# Side-chain preferences of a minibinder against a G3E family GTPase

The starting design is a 67-residue minibinder that lays a helix, the edge of a β-sheet and an adjoining loop against a G3E family GTPase from Actinomycetes. All structures and binding outcomes here are computational estimates, and none has been measured.

Target sequence: MTASRLPVTAVTAVDAASRDAAVLSVQLDAPDVVVVRHDLTGAGQGLLRRVVSDGTGALEDVVVPLEHACLACAVREDLLPTLVRVAELDRWSAALLALPLASEPVPVVRGLLGMLDGAAAHRSVRQLLSLAGVVAVVDGATAEHDLFCDDLLDERDLAHGDGDARSVGEVLARQLRSADLVLAPGADARTLTLLEHLALPGTVQVDGASDLAADHLLRSRHDPRASRGWDDPRAVAPSGAPDAHGVWTLDLHDWRPAHPERLRENLEALADGRLVGRGRFWLPTRPDAVGMWDGAGGQLSIGDAGPWDATGVPVERSTRLVVTGVEEDPALVRDAFAASLLTDAELARGLARWAGRSDGFEPWLGDVQVGGAA

Starting binder sequence: LPEPVKTKVFGPTISELYDVIEAEYRRIIDLDNNPAYQIVAYLMFKLDPETGLYRAFVIRIPKDDEY

The predicted pose of the binder on its target:
Amino acid sequence: MTASRLPVTAVTAVDAASRDAAVLSVQLDAPDVVVVRHDLTGAGQGLLRRVVSDGTGALEDVVVPLEHACLACAVREDLLPTLVRVAELDRWSAALLALPLASEPVPVVRGLLGMLDGAAAHRSVRQLLSLAGVVAVVDGATAEHDLFCDDLLDERDLAHGDGDARSVGEVLARQLRSADLVLAPGADARTLTLLEHLALPGTVQVDGASDLAADHLLRSRHDPRASRGWDDPRAVAPSGAPDAHGVWTLDLHDWRPAHPERLRENLEALADGRLVGRGRFWLPTRPDAVGMWDGAGGQLSIGDAGPWDATGVPVERSTRLVVTGVEEDPALVRDAFAASLLTDAELARGLARWAGRSDGFEPWLGDVQVGGAA
Amino acid sequence: LPEPVKTKVFGPTISELYDVIEAEYRRIIDLDNNPAYQIVAYLMFKLDPETGLYRAFVIRIPKDDEY
Repeated sequence: MTASRLPVTAVTAVDAASRDAAVLSVQLDAPDVVVVRHDLTGAGQGLLRRVVSDGTGALEDVVVPLEHACLACAVREDLLPTLVRVAELDRWSAALLALPLASEPVPVVRGLLGMLDGAAAHRSVRQLLSLAGVVAVVDGATAEHDLFCDDLLDERDLAHGDGDARSVGEVLARQLRSADLVLAPGADARTLTLLEHLALPGTVQVDGASDLAADHLLRSRHDPRASRGWDDPRAVAPSGAPDAHGVWTLDLHDWRPAHPERLRENLEALADGRLVGRGRFWLPTRPDAVGMWDGAGGQLSIGDAGPWDATGVPVERSTRLVVTGVEEDPALVRDAFAASLLTDAELARGLARWAGRSDGFEPWLGDVQVGGAA
Repeated sequence: LPEPVKTKVFGPTISELYDVIEAEYRRIIDLDNNPAYQIVAYLMFKLDPETGLYRAFVIRIPKDDEY
């Protein structure tokens, strides 16, 4: 029960300088912290680089095979066994996970919590490790550009394999909203406002990697019950940061489904430009499926997030998009949202007429189910 | 059918790009209806600087990938 559990803090970043500065800052401040770094730049060749280090220097620097170029695979096959081994040595007061650049934190958090608290939890792992927090480290001088550029990860040599079509902005937005702490050195007032709109309430600090210190790692900042909702479109909500410096957030919330054709006609108005949007929608062709909406920097990702009554985060059917913009006209986004919904007249005709119809969202949501509610 | 499948597709307008995305989805599904895989599309609203056209990626990946 005592301090025998090794507290683990994960660090996300989209640039190497920010990640490396955070690691160095911790190692200089706390030589009894072990750092486990993963690099996936060789993942297209099925290779993972693991570096284990502390204040005395590198302890391991190895290349290991992975079956698939996959962050979840790296967590399961290498990271968790490494953390168990490190904890069993009982040499360090905390572990810092320097995740691969452009890692999204939720798969790592779910992998760790599944081994610590879930149905698959192993008793010895639960007694050895705890998740203390997730820290996003952001270059405040470039953050606005990184959020709204159209750079792909592949164009910056950050892709996690040949199938990785994600953008820098998409990943950075996910890192911001899935962190216990956001460190953003060099952010001006507008960038700070933007980060506060996109991050969880109260998580953003301007002082960056130079201020990441041992006490950030030794005290738990993480609530595993809260983090179950981090990437769940059922739980989407605005941060509550006040509008300033040309930064605003709209909370567009309606019980109505989207009309499939009008939503497709309005995707550009809802997602293109200097906008970051997240949330959920539903289509009358698929009343039992939550459509996940994730837009950043002129790119849009849509996915099927499962049923409305999923355990842990149930919600009534609704369309809710939380959209943050910088120097964009919020009225255009609001009008596009309203135009995308079924009208009262269309709803009055009932949903049964939509059953089994192709809706044009098959590349994102799969084929419409025949003979069923979906 | 080789794996993974990643196709970059283009259209001169967003509306035409939607049609190309749907056609590519259908081509992939018709070639291999393997339930262990999913198809995902990534739509980019800005013109591709190399071609001057709108672009998207249509990708087949195993269902337990986390992209």

On the binder's first helix, Tyr18 meets target Arg264 and Leu267, Ile21 and Tyr25 lie against target Pro363, and Arg26 forms a salt bridge with target Asp367. The second strand runs from Ala41, beside target Trp364, through Tyr42, on target Ala165, to Leu43, whose backbone pairs with that of target Leu300. In the following loop, Phe45 makes a backbone hydrogen bond to target Gly298 and settles among target Leu267, Ala271 and Leu300.

## Round 1: A41V

The predicted effect of A41V on target engagement is a large improvement over the starting design. Like alanine, valine at this strand position contacts target Pro363 and Trp364 and hydrogen-bonds to the latter through its backbone. Its extra methyl groups probably fill the space beside these rings more fully, and β-branching suits a strand. Nearby, binder Tyr18 gains contact with target Trp364 as binder Ile21 loses it. This variant becomes the running best.

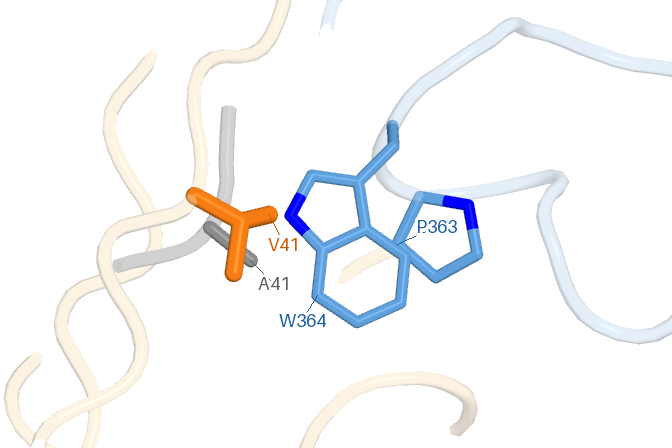
A41V beside target Pro363 and Trp364, with the old side chain gray, the new one orange and target residues blue. In every panel, a dashed line is a polar contact in that particular model; only those that persist from model to model count as bonds in the text.

## Round 2: I21W

If I21W is introduced into the binder, binding is predicted to weaken sharply. Ile21 rests against target Pro363 from the helix, whereas the tryptophan variant cannot be placed reliably on the target. The indole may be too large for this space, although no new contacts are available to confirm that. Isoleucine stays.

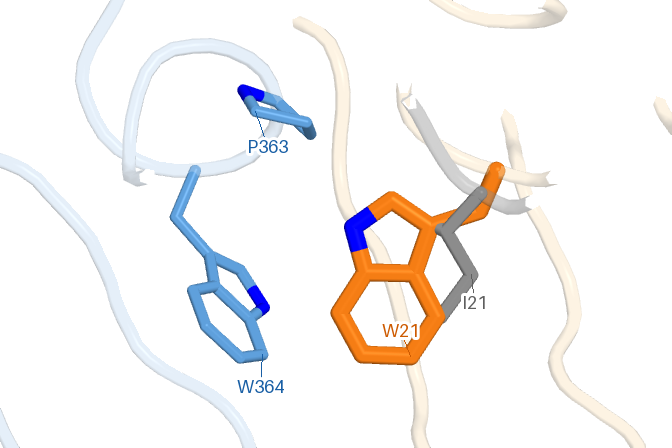
I21W with target Pro363 and Trp364.

## Round 3: P4I and M44P

Against the running best, P4I with M44P is computed to be worse. In the second strand, Met44 lies against target Leu152 and Gln299, while proline only grazes target Gly298 and Gln299. Binder loop position 4 goes from no stable contact to a marginal one with target Gly163. Lost methionine packing and proline's backbone constraints are plausible causes, but the mutations are not separated. Neither is kept from this round.

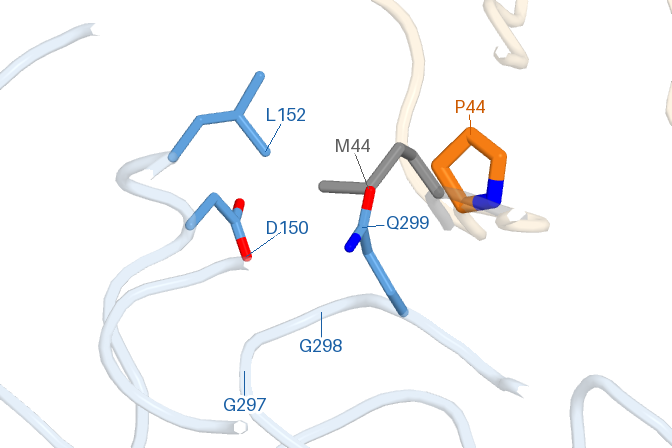
M44P with target Leu152, Gly298 and Gln299.

## Round 4: I14L and D65H

The modelled effect of I14L with D65H is improved engagement. On the helix, Leu14 sits against target Glu268, which isoleucine hardly reaches. In the binder's C-terminal loop, His65 retains the aspartate's contact with target Cys70, while neighbouring Glu66 and Tyr67 pick up target Ala72 and Glu104, respectively. Better helix packing or a better-seated tail could explain the gain, which comes despite the loss of binder Val41's backbone hydrogen bond. Both mutations are carried forward.

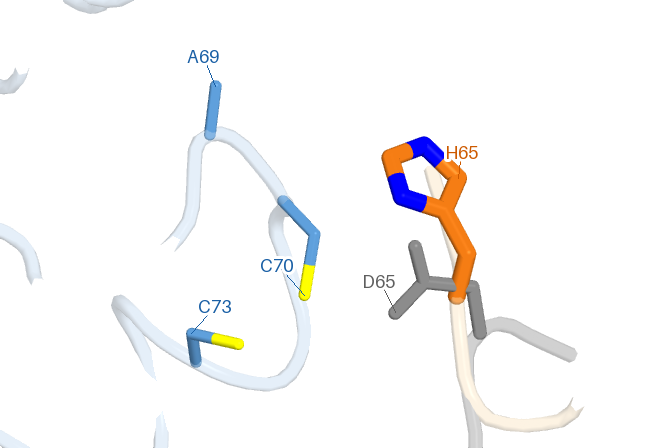
D65H with target Ala69, Cys70 and Cys73.

## Round 5: R26E

With R26E in the binder, binding is expected to weaken. The helix loses its salt bridge to target Asp367, and glutamate finds no lasting partner. Reversing the charge probably turns an attraction to this acidic stretch of the target into a repulsion. Arg26 is retained.

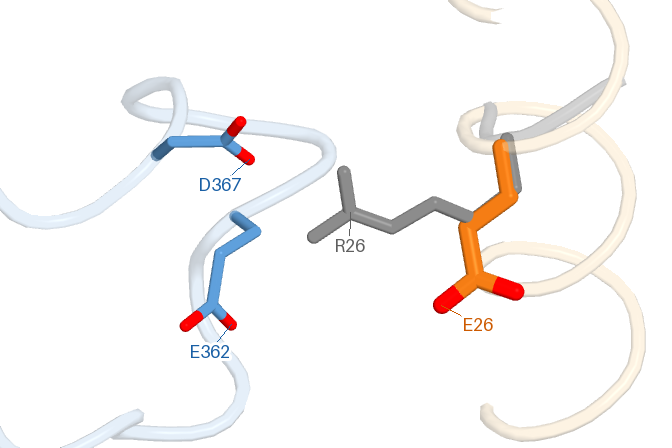
R26E with target Glu362 and Asp367.

## Round 6: Y42F

Compared with the running best, Y42F is predicted to be far worse. From the second strand, Tyr42 spans target Ala165, Arg166, Gln299 and Ser301, whereas phenylalanine keeps only Ala165. The hydroxyl appears to help seat the ring among polar neighbours, though no specific hydrogen bond from it accounts for so large a penalty. Tyrosine stays.

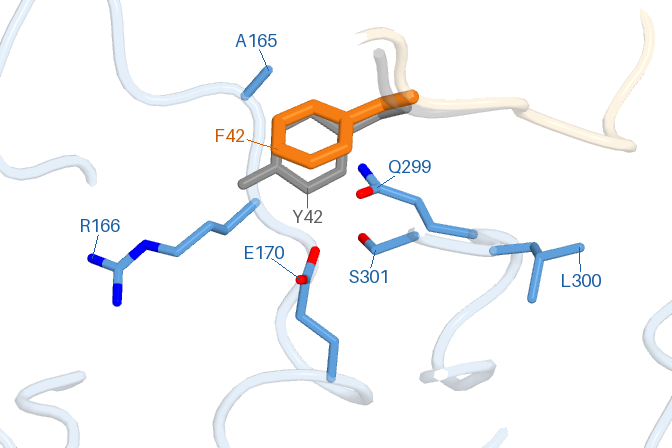
Y42F with target Ala165, Arg166, Gln299 and Ser301.

## Round 7: P4I, Y18L, E22Y and I59Q

Together, P4I, Y18L, E22Y and I59Q improve predicted engagement. On the helix, Leu18 gives up tyrosine's hydrogen bond to the backbone of target Arg264, but still touches that residue and Leu267 and also reaches target Trp364. Adjacent binder Asp19 gains a salt bridge to target Arg264. Binder Tyr22 replaces a negative charge near target Glu362 with a ring lying along Gly360, Glu362 and Pro363.

In the binder's third strand, Gln59 hydrogen-bonds to the backbone of target Gly163, which isoleucine only brushes, while Ile4 in the N-terminal loop has no persistent contact. Nonpolar fit, relief of repulsion and new polar bonds may all contribute, and no single mutation can be credited. All four enter the running best.

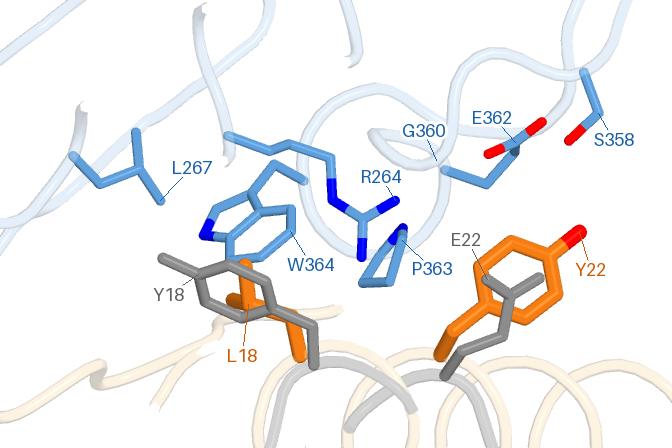
Y18L and E22Y with target Arg264, Leu267, Glu362, Pro363 and Trp364.

## Round 8: H65Y

Set against the running best, H65Y is computed to be about equivalent. Histidine in this loop contacts target Cys70, and tyrosine extends that to target Cys73 and His68, hydrogen-bonding to the latter. Binder Asp64 gains a salt bridge to target Arg76, but binder Tyr67 loses its hydrogen bond to target Gly163. The tail seems to rearrange without net benefit, and His65 remains.

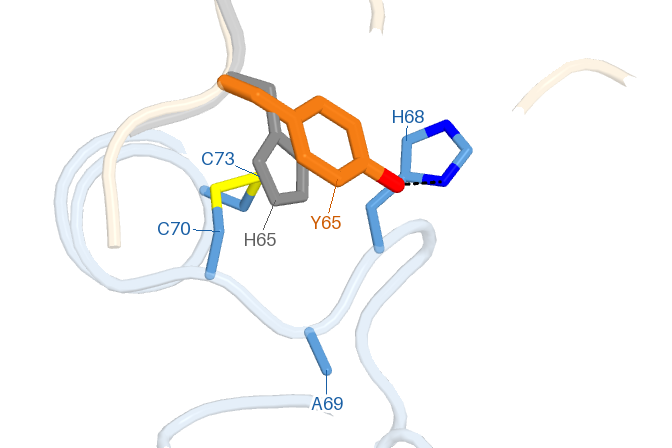
H65Y with target His68, Cys70 and Cys73.

## Round 9: Y42N and F45N

If Y42N and F45N are introduced together, binding is predicted to weaken greatly. In the running best, Tyr42 covers target Ala165 and Arg166, and Phe45 occupies the broad patch around target Leu267, Ala271 and Leu300. The variant has no dependable docked position. Small, polar asparagines presumably cannot replace this aromatic surface, but since position 42 is already sensitive, the cost of F45N alone is unknown. Both rings are kept.

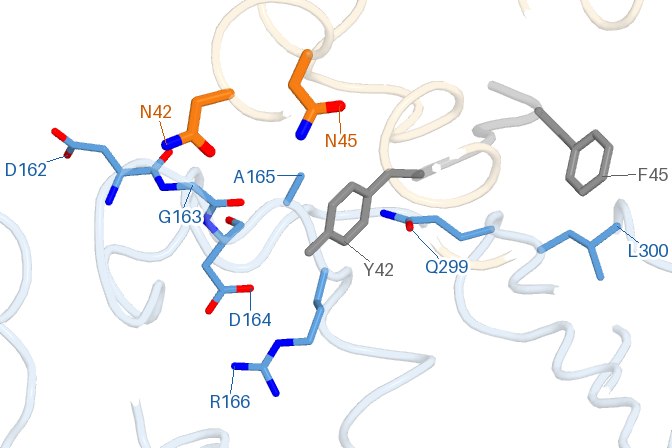
F45N and Y42N, laid onto the earlier design's pose, with target Ala165, Arg166, Gln299 and Leu300.

## Round 10: K6L

K6L leaves modelled engagement comparable to the running best. In the first strand, leucine preserves lysine's contact with target Gly163 but cannot hydrogen-bond to the backbone of target Asp162. Binder Tyr67 now bonds to that backbone, which may compensate. The mutation is not carried forward.

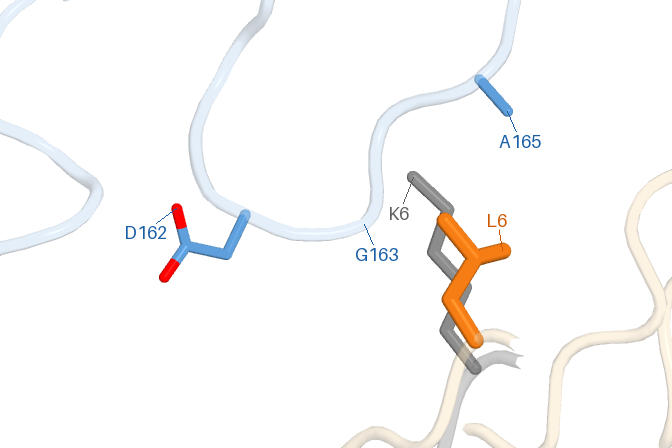
K6L with target Asp162, Gly163 and Ala165.

## Round 11: L18M, Y42I, K46Y and Q59F

When L18M, Y42I, K46Y and Q59F are combined, binding is expected to be far weaker. Beforehand, binder Leu18 reaches target Leu267 and Trp364, Tyr42 covers target Ala165 and Arg166, Lys46 lies by target Asp150, and Gln59 bonds to target Gly163. Afterwards, the complex is too uncertain to assign contacts. Losing Tyr42 is a likely contributor given Y42F, though the other changes may also hurt. None is retained.

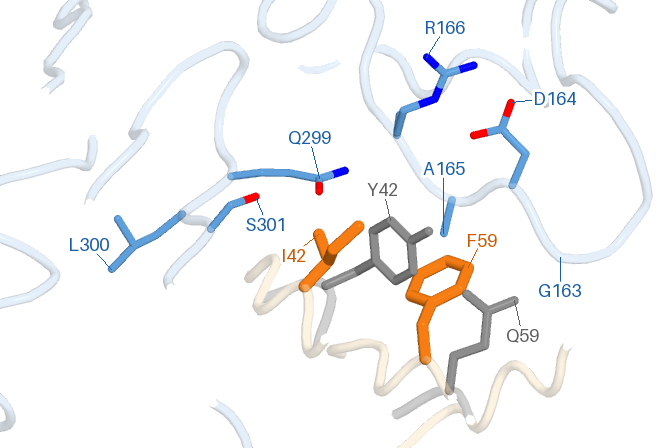
Y42I and Q59F, laid onto the earlier design's pose, with target Gly163, Ala165, Arg166 and Gln299.

## Round 12: Y22A

Relative to the running best, Y22A is predicted to perform about the same. Alanine only skims target Pro363, giving up the ring's contacts with target Gly360 and Glu362. That packing therefore seems dispensable, and any earlier benefit from E22Y may lie in removing the acid from this helix position. Tyr22 stays.

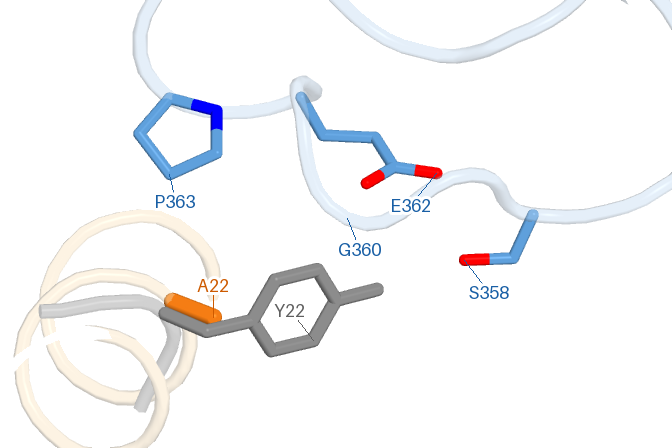
Y22A with target Gly360, Glu362 and Pro363.

## Round 13: K6E, Y25D, V41F and Y54F

The computed effect of K6E, Y25D, V41F and Y54F is greatly reduced engagement. Binder Tyr25 lies across target Glu362, Pro363 and Asp367 and hydrogen-bonds to the last, while aspartate keeps only Pro363. Binder Glu6 loses the bond to target Asp162, and Phe54, in the third strand, loses tyrosine's hydrogen bond to target Glu268. Binder Phe41 still meets target Pro363 and Trp364. New acids facing acidic surfaces, lost hydrogen bonds and possible crowding could each contribute. The running best is unchanged.

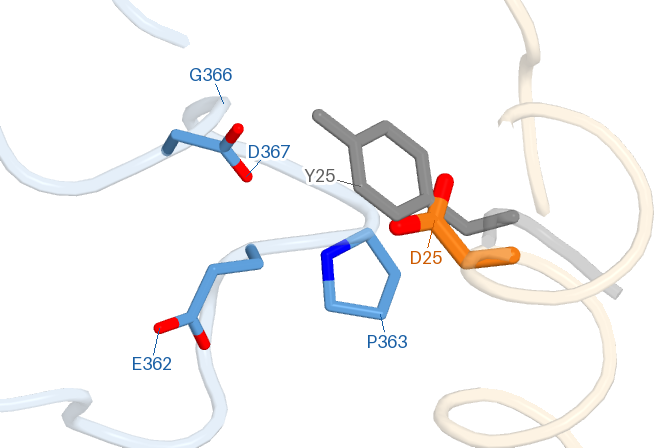
Y25D with target Glu362, Pro363 and Asp367.

## The resulting design and its interface

The best design overall is that of round 7, carrying P4I, I14L, Y18L, E22Y, A41V, I59Q and D65H. It is predicted to engage the target far better than the starting design.

Final binder sequence: LPEIVKTKVFGPTLSELLDVIYAEYRRIIDLDNNPAYQIVVYLMFKLDPETGLYRAFVQRIPKDHEY

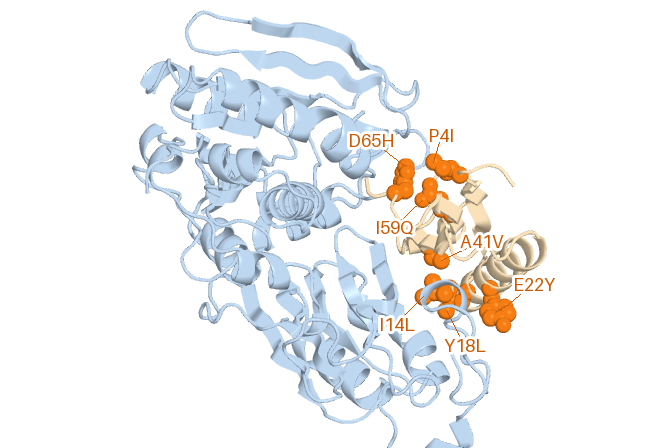
The whole final complex, with the target pale blue, the binder pale orange and side chains that differ from the start as orange spheres.

The predictions favor a binder whose second strand pairs with the target backbone at Leu300 and presents valine at position 41 and tyrosine, hydroxyl included, at 42. On the helix, they favor isoleucine over tryptophan at 21, beside target Pro363, and a positive charge at 26, facing target Asp367.

Support is less direct for binder residues changed only in groups: aliphatic Leu14, Leu18 and Met44, aromatic Phe45, and hydrogen-bonding Tyr25, Tyr54 and Gln59. Binder positions 6, 22 and 65 appear more permissive, accepting leucine, alanine and tyrosine, respectively. The predictions argue against replacing Tyr42, adding great bulk at 21 or pointing acids at the target's Glu362 to Asp367 stretch, and more tentatively against putting proline in the pairing strand.